# Reading a minibinder's interface, side chain by side chain

Our target was a bacterial LysR substrate-binding domain-containing protein.

Target sequence: MLTKDYPDHHDAELVIRLYELRREPVMRESRKTVNAQFWPRSFDDVLAVTKGDHPLNSAFRQAASYWEMVYGMAKHGVLHPEFMMESCGEGMFLFAKVEPYLAEYRERISPLAFRNAEWISKNSPAALVVLDLFRKRVETTLAAAAKA

Starting minibinder: MTRALGREVRRIARLHRAGLLDPRLAAIYLRQLFRIMLRLDRAIQAGEAAPDAGSRRTRRQVRRNRRLYDRTVDLAVDVLDRFPDAYARRTGFN

Here is the predicted structure of the unmutated complex.
Amino acid sequence: MLTKDYPDHHDAELVIRLYELRREPVMRESRKTVNAQFWPRSFDDVLAVTKGDHPLNSAFRQAASYWEMVYGMAKHGVLHPEFMMESCGEGMFLFAKVEPYLAEYRERISPLAFRNAEWISKNSPAALVVLDLFRKRVETTLAAAAKA
Amino acid sequence: MTRALGREVRRIARLHRAGLLDPRLAAIYLRQLFRIMLRLDRAIQAGEAAPDAGSRRTRRQVRRNRRLYDRTVDLAVDVLDRFPDAYARRTGFN
Repeated sequence: MLTKDYPDHHDAELVIRLYELRREPVMRESRKTVNAQFWPRSFDDVLAVTKGDHPLNSAFRQAASYWEMVYGMAKHGVLHPEFMMESCGEGMFLFAKVEPYLAEYRERISPLAFRNAEWISKNSPAALVVLDLFRKRVETTLAAAAKA
Repeated sequence: MTRALGREVRRIARLHRAGLLDPRLAAIYLRQLFRIMLRLDRAIQAGEAAPDAGSRRTRRQVRRNRRLYDRTVDLAVDVLDRFPDAYARRTGFN
């Protein structure tokens, strides 16, 4: 249920600012690292990345919190969801990676984990399409790695 | 609608298999594939929500659209495998 009919100047300023934020050197490196290196095959792999001593922990926390902030703005009507998704779909990649394990993650680690990414995927047709693409990419990538 | 979208998907697939995409064209066609996926998704949801959703005709149309949707996703993944930055290039904000 979307709260805006059309994006306005406020939405454009937010999208530009969100773009600037994710290109700050630490955030850019975190996003690159998580997208390239985090490939969970089980809940135990997801649990491991949440531990402070895991090499990907900082990158995972930064990427996950950034995308949850972005999708939370859309969820709460601050940011036009379909307009936002034209440039902010990357967070669906991380969500696709953890999605199979979310029930256990929420039960054992954090009840609110990825709630905004889940909301946008159910309430934005563009988000669902991007998520389906990334679901397939994760499936294909894991299948190829298993055969190697 | 499904026939026209199918022709668009097949045209892009032929260009890709022929090695005629570069990174810039890949980003353009990826955007087009997403648009096709969105149109097909809406058609599938409409068919599933229709008063005659249980009819043979409506079930056939939903299956036809779902098959094309799946082929479109597979093609988009193939393009991303060859041009892994095409999604970011599509947004213009690397």

Every structure and every effect on binding described here was computed, and none was measured.

## Helix 2 and the C-terminal loop

Let's begin with L38M. In the starting design, our first parent, Leu38 sat on binder helix 2 against the target's Pro125 and Val129. Relative to the parent, this replacement made the predicted interaction much weaker. The variant could not be placed reliably on the target. Methionine is hydrophobic too, so perhaps this spot suited leucine's branched, less flexible shape.

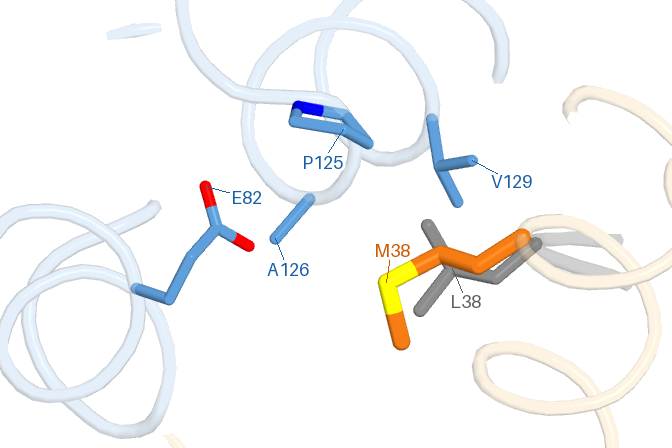
L38M beside target Glu82, Pro125, Ala126 and Val129, with the old side chain gray, the new one orange and target residues blue. In every panel, a dashed line is a polar contact in that particular model; a bond that most other predictions lack is treated as absent in the text.

Next came G92K+F93L, in the binder's C-terminal loop. Gly92 grazed the target's Tyr19, while Phe93 lay against Tyr19 and Ser87. The computed verdict on this pair: strongly unfavorable. No dependable binding arrangement emerged. Losing the aromatic ring may have cost packing, or losing glycine may have strained the loop, but the trial could not separate the two.

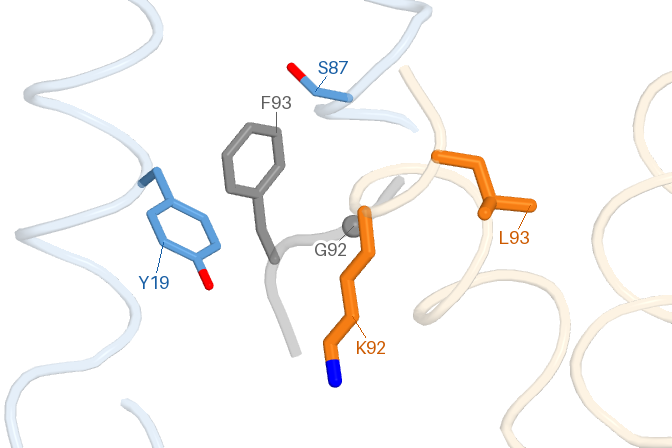
G92K+F93L laid onto the parent's pose, near target Tyr19 and Ser87.

Back on helix 2, L30F replaced a leucine that had no consistent contact with the target. The L30F variant was predicted to bind better, and it became the parent. Phe30 reached the target's Leu133, plausibly because the larger ring bridged a gap. Elsewhere on the binder, Phe34 traded target Leu133 for Val130, Tyr87 also gained Val130, and Asp41 met Val129. Binder Leu38 let go of Pro125, and Asn94 lost its backbone hydrogen bond to target Arg28.

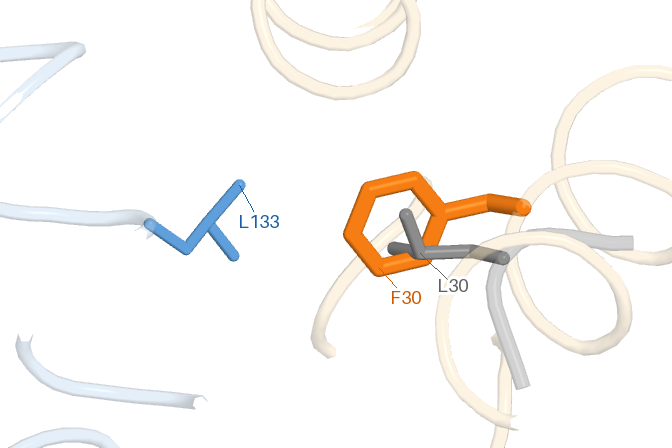
L30F beside target Leu133.

## Across helices 2, 3 and 4

D41P+A76I changed two binder helices at once. Asp41, on helix 2, rested on target Val129, and Ala76, on helix 3, just brushed Leu133. When both replacements were made, predicted binding went down sharply. The complex was too uncertain to read contacts from. Proline tends to disrupt helices, which made it a natural suspect, although the bulkier isoleucine could also have contributed.

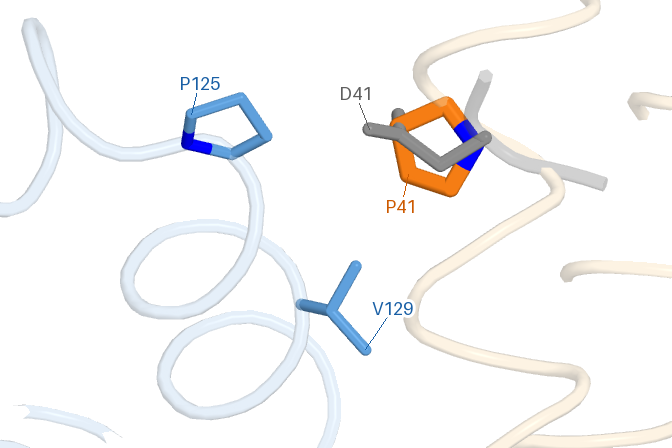
D41P laid onto the parent's pose, near target Pro125 and Val129.

Now consider Y69S+R90I. Tyr69, on binder helix 3, leaned on target Val129 and Asp132 and hydrogen-bonded to that aspartate. Arg90, on helix 4, only skimmed target Met85 and Glu86. For modelled binding, the pair was very harmful. It left the binder without a convincing position. Serine was probably too short to stand in for tyrosine, though the isoleucine's share of the loss remained unknown.

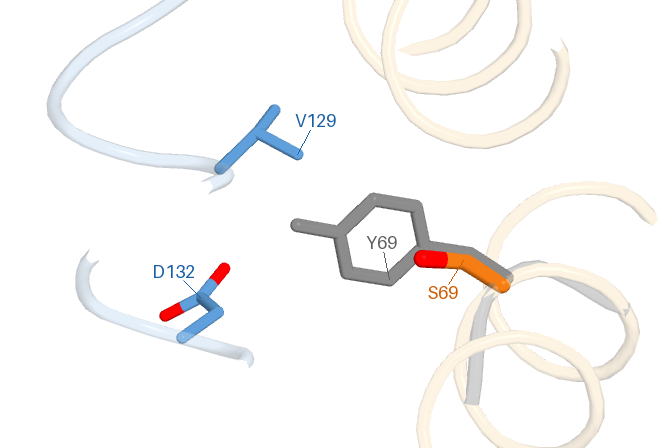
Y69S laid onto the parent's pose, near target Val129 and Asp132.

F30W took us back to the helix 2 phenylalanine that sat against target Leu133. Compared with the parent, the computed interaction was far weaker. There was no trustworthy arrangement to inspect, but think about the series: phenylalanine outranked both the smaller leucine and the larger tryptophan. That suggested a space with room for a single ring and little more.

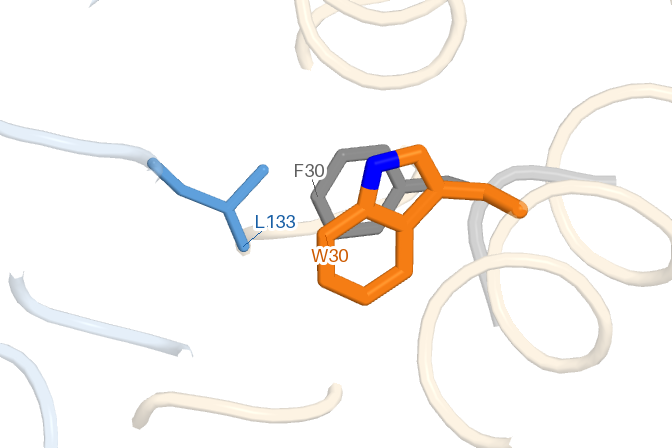
F30W beside target Leu133.

Further along helix 2 came F34W+M37V. Phe34 contacted the target's Val129 and Val130, and Met37 also lay on Val129. The prediction for this combination: heavily unfavorable. How the variant would sit was unclear. Tryptophan might have crowded the valines, while the binder's new valine, shorter than methionine and less comfortable in a helix, might have left a gap.

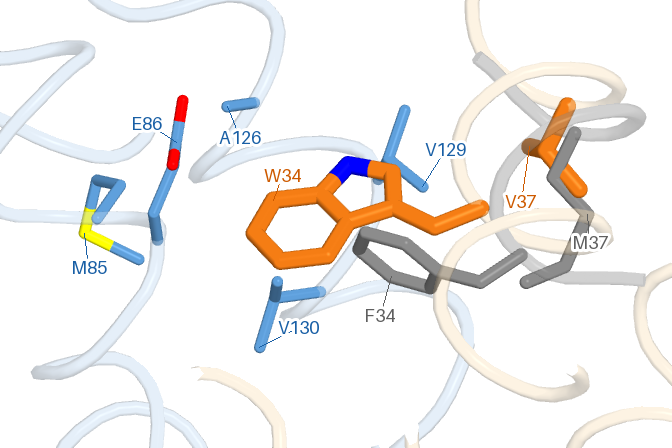
F34W+M37V with target Met85, Glu86, Ala126, Val129 and Val130.

F34L+R90A involved that same Phe34, on target Val129 and Val130, together with Arg90 and its glancing contact with Met85 and Glu86. This variant was expected to bind better, and both replacements joined L30F in the new parent. Leu34 only brushed Val129 and Leu133, and Ala90 made no lasting contact. Binder Leu38, however, regained target Pro125, and Asn94 made a backbone hydrogen bond to Arg31, while Tyr87 lost its packing against Leu133. Smaller side chains may have let the binder settle differently, but neither replacement could be credited alone.

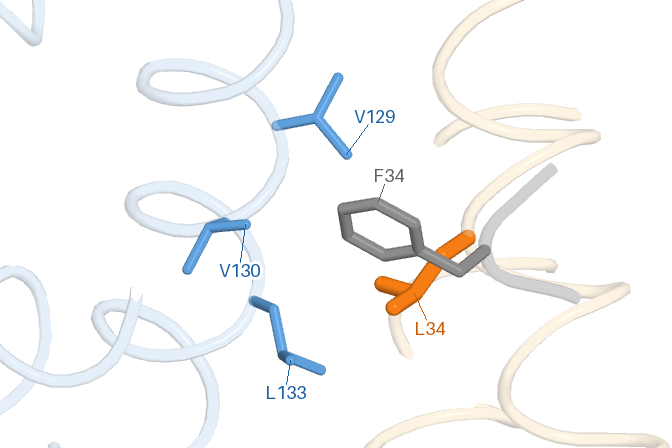
F34L with target Val129, Val130 and Leu133.

D70N+D81N removed two negative charges from binder helix 3. Asp70 had no regular partner on the target, and Asp81 scarcely reached Arg137. With these replacements made, predicted binding stayed about where it was, and the parent was kept. Asn70 still had no steady partner, and Asn81 grazed target Arg137, Thr140 and Thr141. Binder Leu38 shifted from Pro125 to Ala126, and Asn94 lost its bond to Arg31. Both replaced residues were probably too peripheral to matter much.

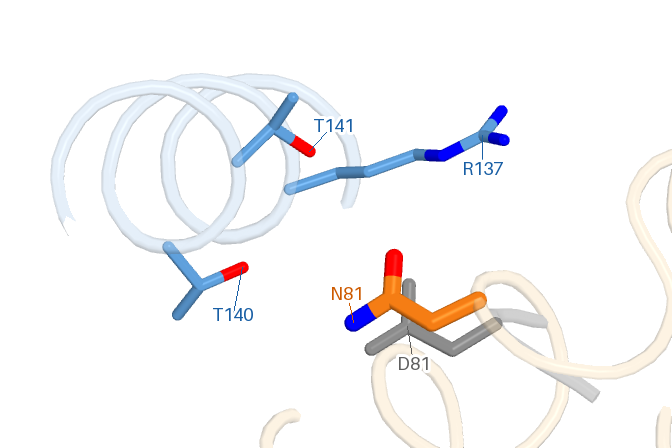
D81N near target Arg137, Thr140 and Thr141.

On binder helix 4, Y87R replaced a tyrosine nestled against target Gly89, Val130 and Phe134. For predicted binding, this was severely harmful. No credible bound position was found. My reading is that this largely nonpolar patch suited an aromatic ring and offered little compensation for burying a charge.

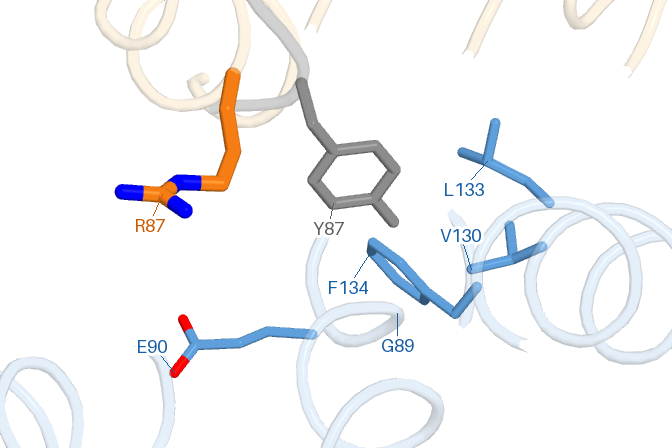
Y87R laid onto the parent's pose, among target Gly89, Glu90, Val130, Leu133 and Phe134.

## Along the target helix from Pro125 to Lys136

D41L revisited helix 2, where Asp41 by then made only light contact with target Pro125, Leu128 and Val129. Relative to the parent, it made the predicted interaction much stronger, and it was carried forward. Leu41 packed against those same residues, and its neighbor Arg42 gained a salt bridge with target Glu82 and contact with Pro125. The likely lesson was one of matching chemistry. Aspartate is costly to strip of water beside a hydrophobic patch, whereas leucine can cover that patch and, unlike proline, support the helix.

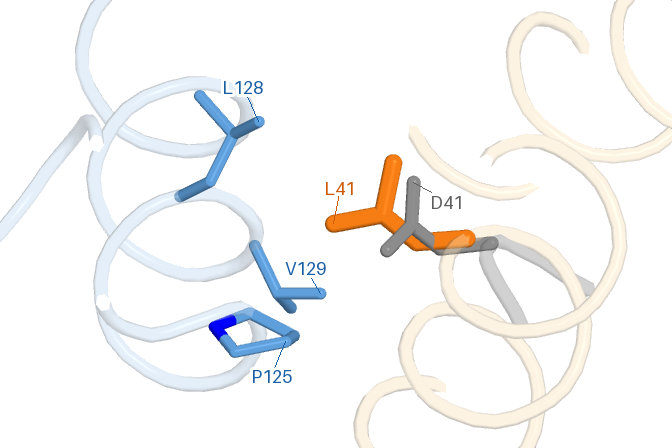
D41L with target Pro125, Leu128 and Val129.

V73R changed a valine on binder helix 3 that rested against target Lys136. The computed verdict: essentially no effect, so the parent stayed. Arg73 packed against both Asp132 and Lys136, but brought its positive charge close to the lysine's. The extra contact and the repulsion may have roughly cancelled.

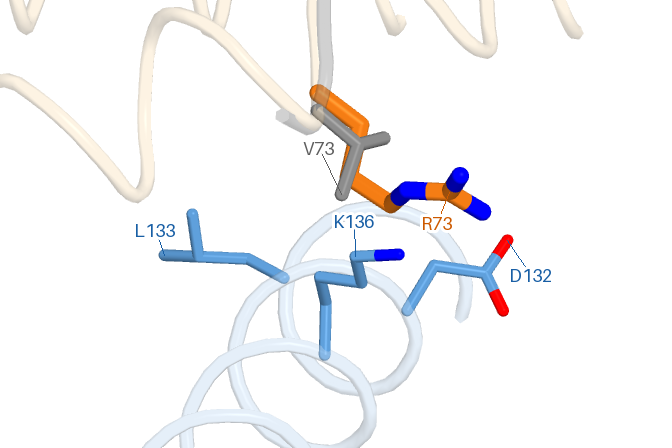
V73R with target Asp132, Leu133 and Lys136.

One helical turn away, A76L enlarged the alanine that lightly touched target Leu133. The A76L variant was predicted to bind about equally well, and it was not kept. Leu76 made fuller contact with Leu133, while binder Arg42 lost its packing on Pro125, so a local gain was possibly offset elsewhere. The position evidently had room for leucine, although that did not establish whether the earlier isoleucine had fitted.

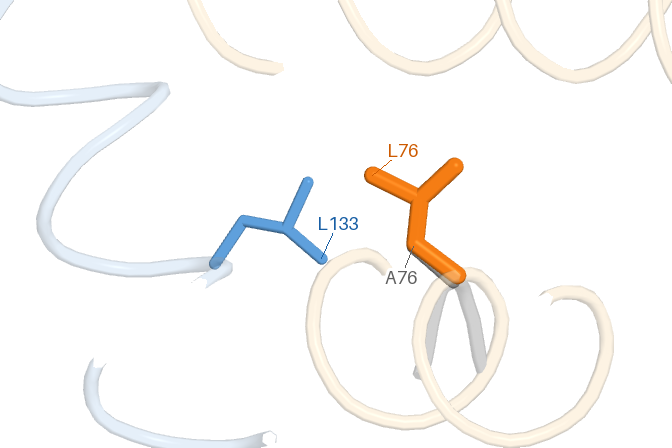
A76L beside target Leu133.

What about V73E, at the binder valine lying against target Lys136? With that replacement, modelled binding went down steeply. Glu73 did form a salt bridge with Lys136, and it packed against both that lysine and Asp132. But it also put negative charge near Asp132, and binder Val77 lost contact with target Arg137. So arginine and glutamate each met a like charge, yet only glutamate was costly. The contacts did not fully explain that difference, though the binder's adjacent Asp74 may have made another acid harder to accommodate.

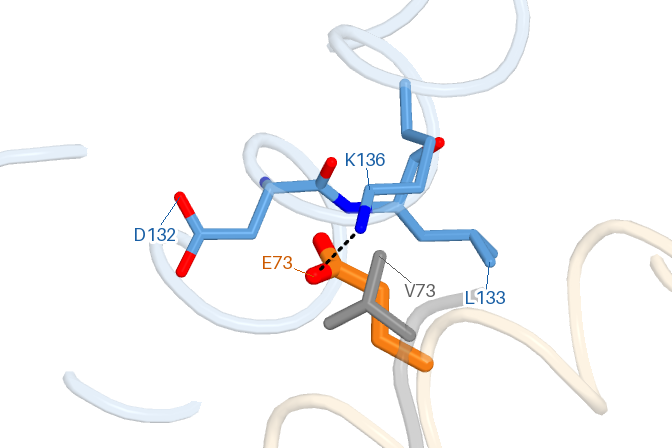
V73E with target Asp132, Leu133 and Lys136.

## The binder's C-terminus and position 24

R24A+N94D paired two positions far apart in the sequence. Arg24, on binder helix 2, had no persistent target contact. Asn94, ending the loop, hydrogen-bonded to target Arg23 and had a backbone hydrogen bond with Arg31. For predicted binding, the pair was inconsequential, and the parent stood. Ala24 remained uninvolved, while Asp94 kept the Arg31 bond, formed a salt bridge with Arg23 and hydrogen-bonded to Tyr19. At a chain end, competition from water may have left those interactions worth little.

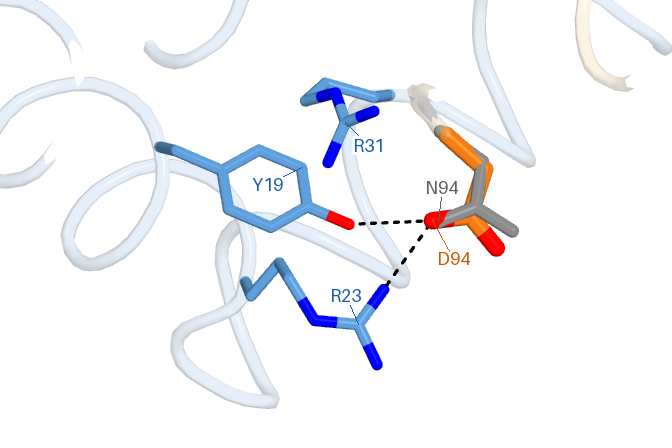
N94D with target Tyr19, Arg23 and Arg31.

## The interface as a whole

The best design in this series carried L30F+F34L+D41L+R90A. It was predicted to bind far better than the start, and its interface was modelled with confidence.

Final sequence: MTRALGREVRRIARLHRAGLLDPRLAAIYFRQLLRIMLRLLRAIQAGEAAPDAGSRRTRRQVRRNRRLYDRTVDLAVDVLDRFPDAYARATGFN

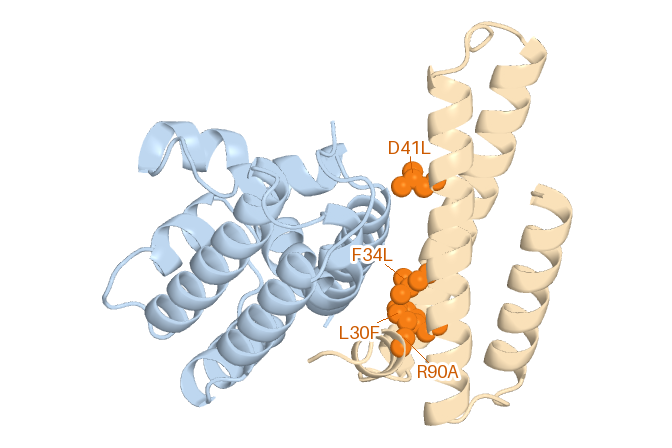
The final complex, with the target pale blue, the binder pale orange and side chains that differ from the start as orange spheres.

So what did this target want? The predictions favored well-fitted hydrophobic side chains along its helix from Pro125 to Phe134. On binder helix 2, that meant Phe30 against Leu133, with Met37, Leu38 and Leu41 gathered around Val129. From helix 4, the aromatic Tyr87 covered Val130, Leu133 and Phe134. The smaller Leu34 and Ala90 were favored as a pair.

Around that center, the binder's nonpolar Val73, Val77 and Leu80 lay along the target's Lys136 and Arg137, and the ring of Phe93 met Tyr19 and Ser87. Polar links ran from binder Arg42 to target Glu82, Tyr69 to Asp132, Asp74 to Lys136, and Asn94 to Arg23 and Arg31.

In the binder, the predictions argued against tryptophan at 30, methionine at 38, glutamate at 73 and arginine at 87. They also disfavored G92K+F93L, D41P+A76I, Y69S+R90I and F34W+M37V, each judged only as a pair. Above all, they favored covering the target's nonpolar surface with side chains of the right size and shape, while an added salt bridge was no guarantee of a gain.